User: The target is a four helix bundle protein from a Bdellovibrionales bacterium.

Target sequence: MFSHEKFQAYQLSICYWESVLTLLDKIPSGNSVLKDQLIRAASSISLNIAEGCGRLEERDRKRFFAIARGSAMECAAISDLLVRREPSLLDVTEQSKEDLLSIVKILSTVILKRGRGQGRSQGSRGLRG

Starting nanobody, numbered sequentially along the chain: QVQLVESGGGLVQAGGSLRLSCAASGFIDGIDAMAWYRQAPGKEREWVAAIFVIDGDTKYADSVKGRFTISRDNAKNTVYLQMNSLKPEDTAVYYCYVSLNRGYWGQGTQVTVSA

Folding the sequences together gives this model.
């Protein structure tokens, strides 16, 4: 089992992807640009979480998680635009946005978490604050 | 943690009017949109009207345009549905829906339009 498969944010991103596939079937014709943008942004969540989980350096991991978080926020914005064009999608898009919010919260926690970064050690060794 | 209470349903003759209200209470900061849905016996729930909080924009299903008006009272976090020129086809349970960071549904209020 790959490390990203155990990460709750990744699992939620796969659930969100399934809800996007269902939503795409309900979006009326004339929305191809927004549909394409949603597909790109939604897949970017999962792919960037997996990339981050494969990185050994904490800074690299946080960078990819930040990209995934941004893609999740982009999906929410695309959903808002879709609802304004197609108001009957309001309840369906709101349900899938719950997963996006959970993804954003988890990633925010991991990005902002103080890792085993170095507090100051005693003595004159080169410490950072 | 969000509570929605609908009222104003009832029995009315065709051509009549009703006004539904839905009061939102609890942890309600950040409401994005308020809407009405309805479900007739044996049918799926369908969207009727929505109002978006940020700009006050209103949208209606084609079946109710010109007859129904959605509005809200910002001070009371209450959404209304004024239903005029009612038809028997409008008979349904009407549900209030509130969009925050997730969706919340009211318990529903029955509207019955007799021929």

All structures and binding effects here are predicted by computation rather than measured in a laboratory.

Does mutating the binder's Gly103 to Pro make it less effective at binding the target?

Reply: Yes, it is predicted to be less effective. Gly103, in CDR3, only grazes the target's Glu94 and Glu98, while proline rests against Glu94 and Gln95. The added contact does not explain the loss, though proline's rigid backbone may suit this version of the loop poorly. Glycine stays.

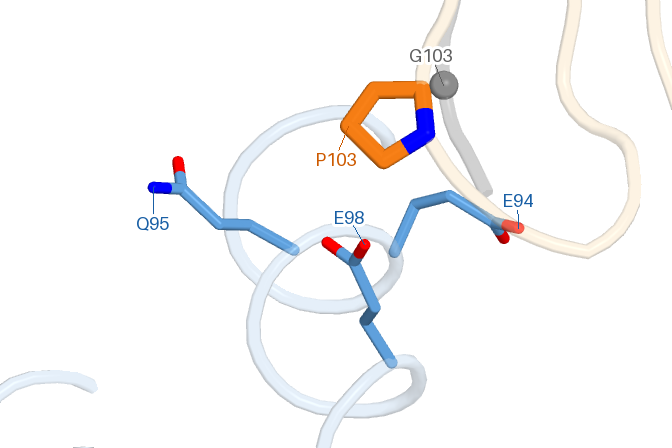
Gly103 to Pro near the target's Glu94, Gln95 and Glu98, with the old residue gray, the new one orange and target residues blue. In every panel, a dashed line is a polar contact in that particular model; a bond that most other predictions lack is treated as absent in the text.

User: Do Ile54 to Arg and Gly103 to Phe together cost us any binding?

Reply: Yes, predicted binding drops. Ile54, in CDR2, lightly touches the target's Arg84, and the variant has no reliable pose. Arginine could repel Arg84, or phenylalanine could crowd CDR3, but the effects cannot be separated.

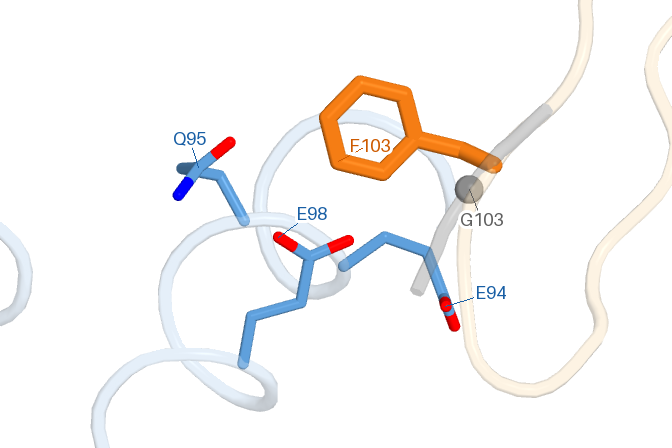
Gly103 to Phe, with the target's Glu94, Gln95 and Glu98.

User: What is your best estimate for Ile28 to Thr with Phe52 to Trp: is binding strengthened, weakened or preserved?

Reply: Strengthened, by this prediction. Position 28, in CDR1, makes no lasting contact either way. Trp52, in CDR2, lies against the target's Val83 and Arg84 as phenylalanine did, and its larger ring may cover them better. The binder's Asp57 also gains a salt bridge to Arg84, although its Asp32 now sits near the like-charged target Glu94. Neither mutation can take sole credit, and both enter the running best.

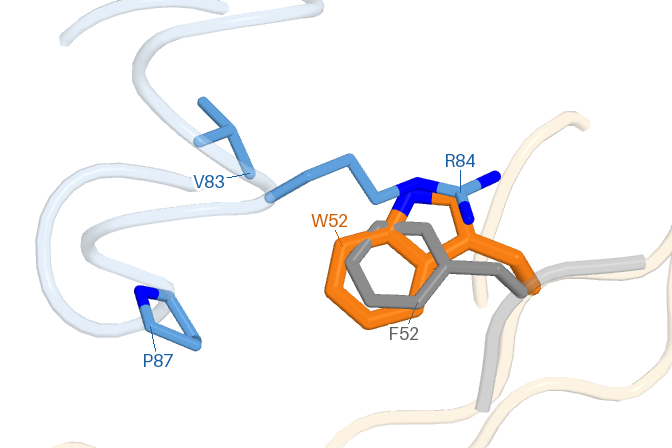
Phe52 to Trp, with the target's Val83, Arg84 and Pro87.

User: Is the variant with Trp52 to Arg and Tyr97 to His an improvement or a regression over the running best?

Reply: A large predicted regression. Trp52 covers the target's Val83 and Arg84, and Tyr97, in CDR3, lies on Leu90 and Asp91. The variant cannot be placed with confidence. A positive charge beside Arg84 and a smaller, more polar ring over Leu90 are both plausible causes.

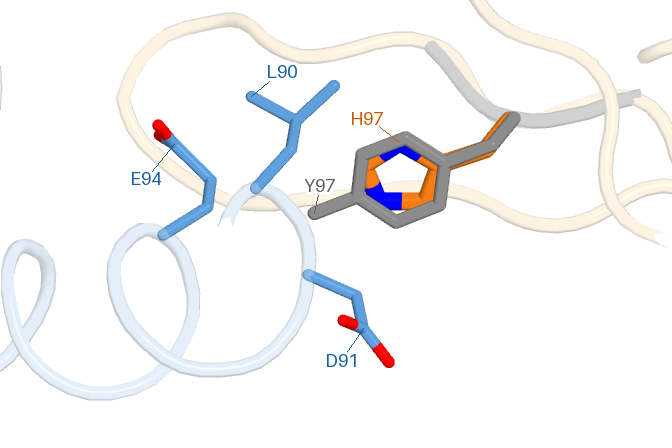
Tyr97 to His, laid onto the earlier design's pose, with the target's Leu90, Asp91 and Glu94.

User: Consider Ala35 to Val with Asp55 to Glu. Do they raise, lower or preserve binding?

Reply: They lower predicted binding sharply. Ala35, in CDR1, just reaches the target's Leu90, and Asp55, in CDR2, forms a salt bridge with Arg84. No dependable pose emerges for the variant. Glutamate keeps the charge, so its extra length or valine's bulk may be the trouble.

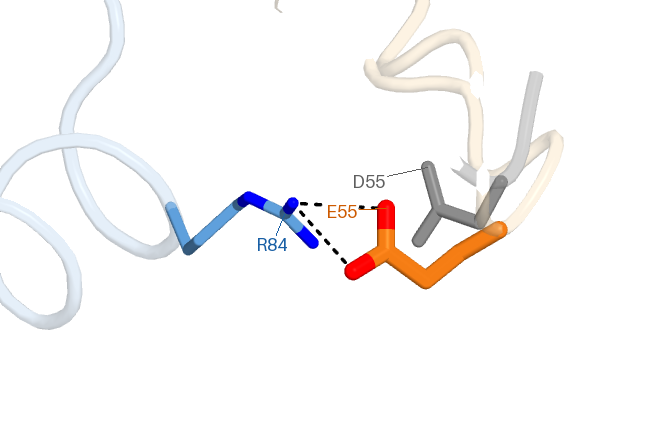
Asp55 to Glu, with the target's Arg84.

User: Evaluate the effect of Lys59 to Gln and Gly103 to Gln on affinity.

Reply: Predicted affinity decreases greatly. Lys59, in CDR2, leans on the target's Pro87, and Gly103 skims Glu94. The variant's pose is too uncertain to show which mutation does the harm.

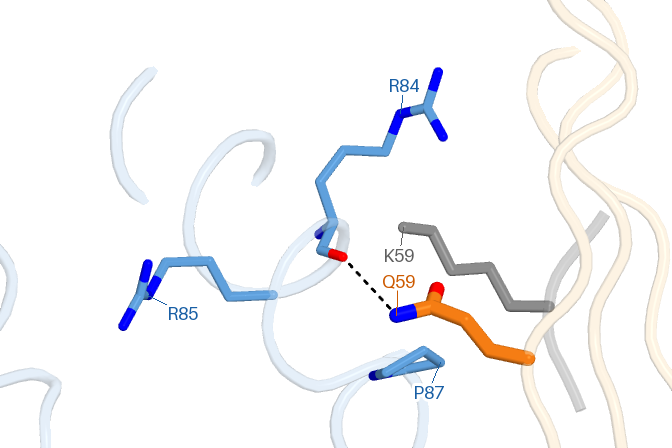
Lys59 to Gln, with the target's Arg84, Arg85 and Pro87.

User: Does Leu100 to Phe make the binder less effective?

Reply: No, it is predicted to be about equally effective. Either side chain at this CDR3 position only brushes the target's Glu94, so the ring seems to find little to grip. Leucine stays.

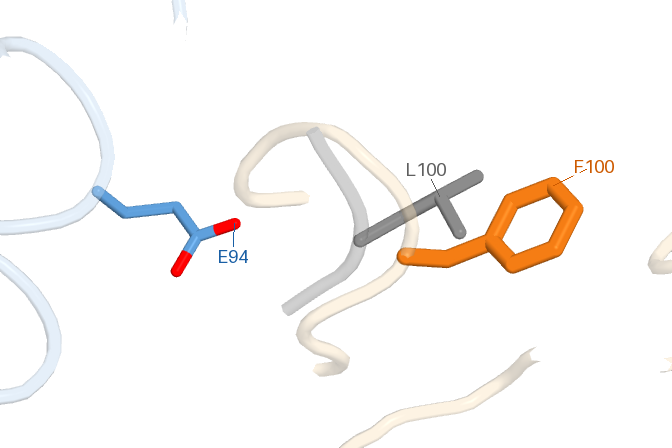
Leu100 to Phe, with the target's Glu94.

User: Do Lys59 to Ser and Arg102 to Tyr cost us anything?

Reply: Yes, much of the predicted binding is lost. Serine still touches the target's Pro87. Tyr102, in CDR3, keeps arginine's backbone hydrogen bond to Glu94 and its contact with Glu98. The contacts therefore leave the drop unexplained, though removing positive charges near an acidic surface may contribute.

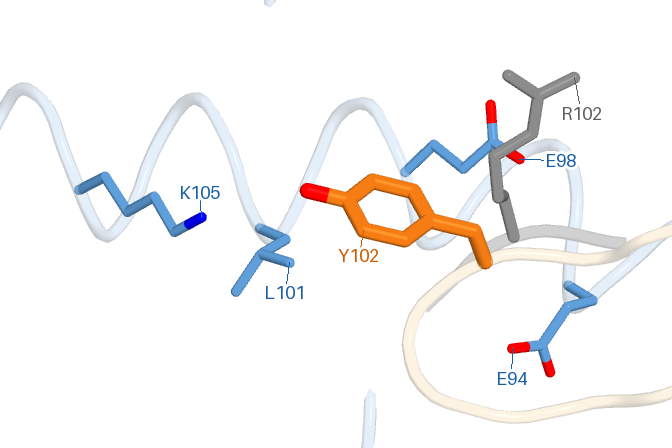
Arg102 to Tyr, with the target's Glu94, Glu98, Leu101 and Lys105.

User: Would you estimate that Ala35 to Leu with Asn101 to Lys strengthens, weakens or preserves binding?

Reply: Weakens it, by this prediction. Leu35 meets the target's Leu90 more fully than alanine does, while the binder's Ala50 gains contact with Pro87 and its Tyr97 hydrogen bonds to Glu94. However, Lys101 gives up asparagine's contact with the target's Leu101, and the binder's Arg102 loses its hold on Glu94 and Glu98. The CDR3 losses appear to outweigh the gains.

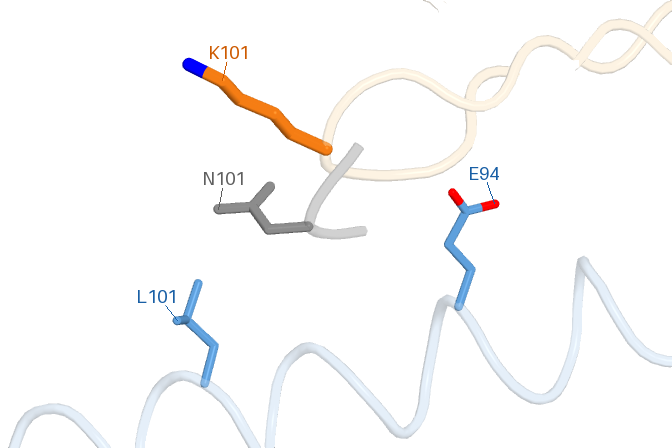
Asn101 to Lys, with the target's Glu94 and Leu101.

User: Is Leu100 to Tyr an improvement or a regression?

Reply: Neither; it is predicted to perform on par. Like leucine and phenylalanine, tyrosine hardly meets the target's Glu94, suggesting that this side chain contributes little. The running best is unchanged.

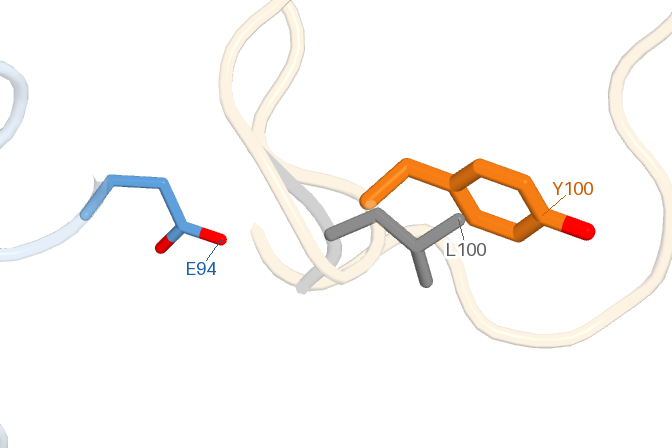
Leu100 to Tyr, with the target's Glu94.

User: Consider Asp57 to Met with Ser99 to Ala. Do they raise, lower or preserve binding?

Reply: They raise predicted binding. In CDR2, Met57 trades aspartate's salt bridge to the target's Arg84 for a faint touch. In CDR3, Ala99 still sits against Glu94 but lacks serine's hydrogen bond. The binder's Arg102 loses its backbone bond to Glu94, while its Asn101 gains a backbone-to-backbone hydrogen bond with Glu98. Exposed polar contacts compete with water and can be worth little, so a better-seated loop may outweigh them. Both mutations carry forward, with their separate shares unknown.

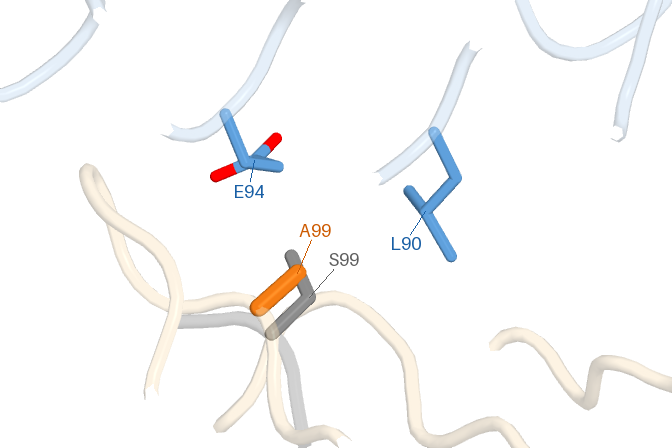
Ser99 to Ala, with the target's Leu90 and Glu94.

User: Evaluate the effect of Ala50 to Ser on affinity.

Reply: There is no discernible effect on predicted affinity. Both small residues at this CDR2 position sit at the fringe of the target's Leu90. The binder's Ala33 gains contact with Leu90, without apparent benefit, and Ala50 stays.

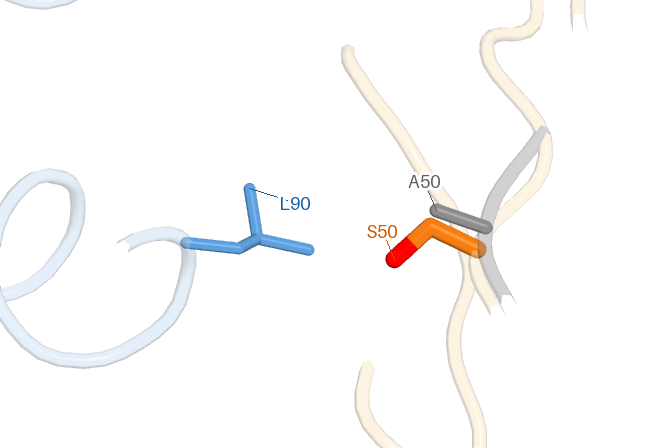
Ala50 to Ser, with the target's Leu90.

User: Do Ala35 to Val and Asp55 to Tyr make the binder less effective?

Reply: Yes, far less effective in the prediction. Valine presses on the target's Leu90, but Tyr55 forfeits the salt bridge to Arg84, and the binder's framework Tyr37 loses a hydrogen bond to Asp91. Both Val35 variants also replace Asp55, so either position could be responsible.

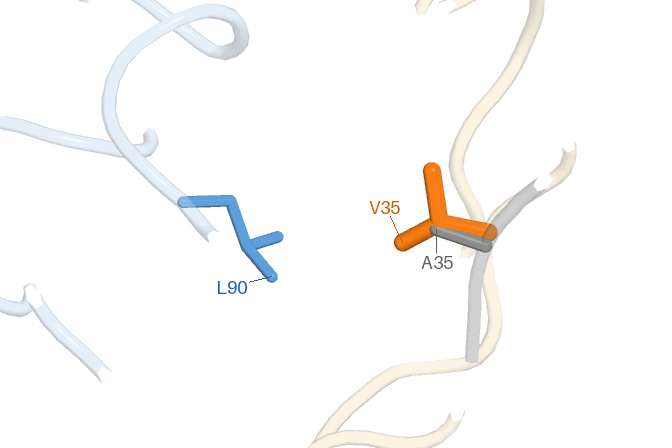
Ala35 to Val, with the target's Leu90.

User: Does Trp52 to Tyr cost us any binding?

Reply: Yes, predicted binding falls. Tyrosine still contacts the target's Val83 and Arg84 and adds a hydrogen bond to the Val83 backbone. The binder's Arg102 regains its backbone bond to Glu94, but its Asn101 leaves the target's Leu101. This lone mutation suggests that tryptophan's broad ring is worth more here than an added hydrogen bond.

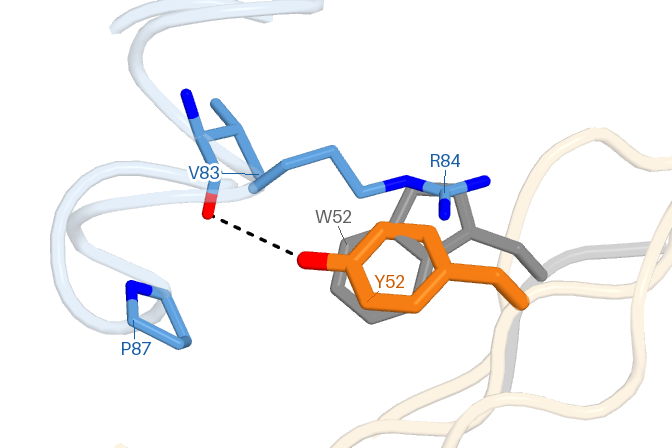
Trp52 to Tyr, with the target's Val83, Arg84 and Pro87.

User: What is your estimate for Gly103 to Pro on the current running best: does it strengthen, weaken or preserve binding?

Reply: Strengthens it, by this prediction, and the mutation is kept. Where glycine skims the target's Glu94, proline again settles against Glu94 and Gln95. The binder's Arg102 recovers its backbone bond to Glu94, and Tyr97 gains a hydrogen bond to Asp91 as Tyr37 loses one. The same mutation hurt in the first round, so its value depends on the surrounding sequence. Perhaps proline stiffens a useful loop shape once Ala99 is present, but no variant isolates that link.

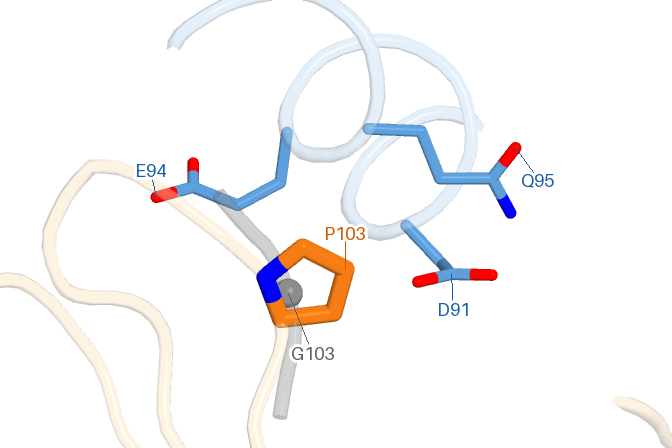
Gly103 to Pro, with the target's Asp91, Glu94 and Gln95.

User: Which design is best overall, and what does this target want from a binder?

Reply: The best carries Ile28 to Thr, Phe52 to Trp, Asp57 to Met, Ser99 to Ala and Gly103 to Pro. It is predicted to bind far better than the starting nanobody, with a confidently modelled interface.

Final sequence: QVQLVESGGGLVQAGGSLRLSCAASGFTDGIDAMAWYRQAPGKEREWVAAIWVIDGMTKYADSVKGRFTISRDNAKNTVYLQMNSLKPEDTAVYYCYVALNRPYWGQGTQVTVSA

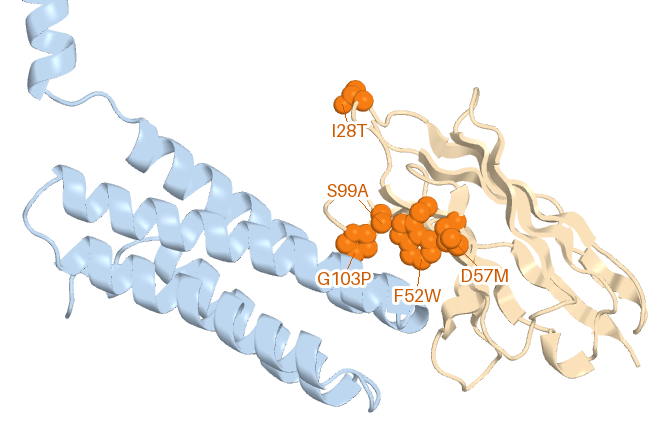
The final complex, with the target pale blue, the binder pale orange and the side chains that differ from the start as orange spheres.

The predictions favor aromatic cover for the target's helices: the binder's Trp52 on Val83 and Arg84, Trp47 on Pro87 and Ser88, Tyr97 on Leu90 and Asp91, and Tyr37 and Trp105 on Asp91. Around these, they favor keeping acidic Asp55 opposite Arg84, the long Lys59 over Pro87 and basic Arg102 opposite Glu98, although those were changed only in pairs.

The target's Glu94 and Glu98 take hydrogen bonds from the CDR3 backbone. The favored loop has a small Ala99, Asn101 against the target's Leu101, and a rigid Pro103, which helps only in the later background. Binder position 100 tolerates aromatic rings, and position 50 tolerates serine, without gain.

The predictions disfavor replacing Trp52 with tyrosine. With less certainty, since the evidence comes from paired mutations, they also argue against enlarging Ala35, putting arginine beside the target's Arg84, and placing phenylalanine or glutamine at binder position 103.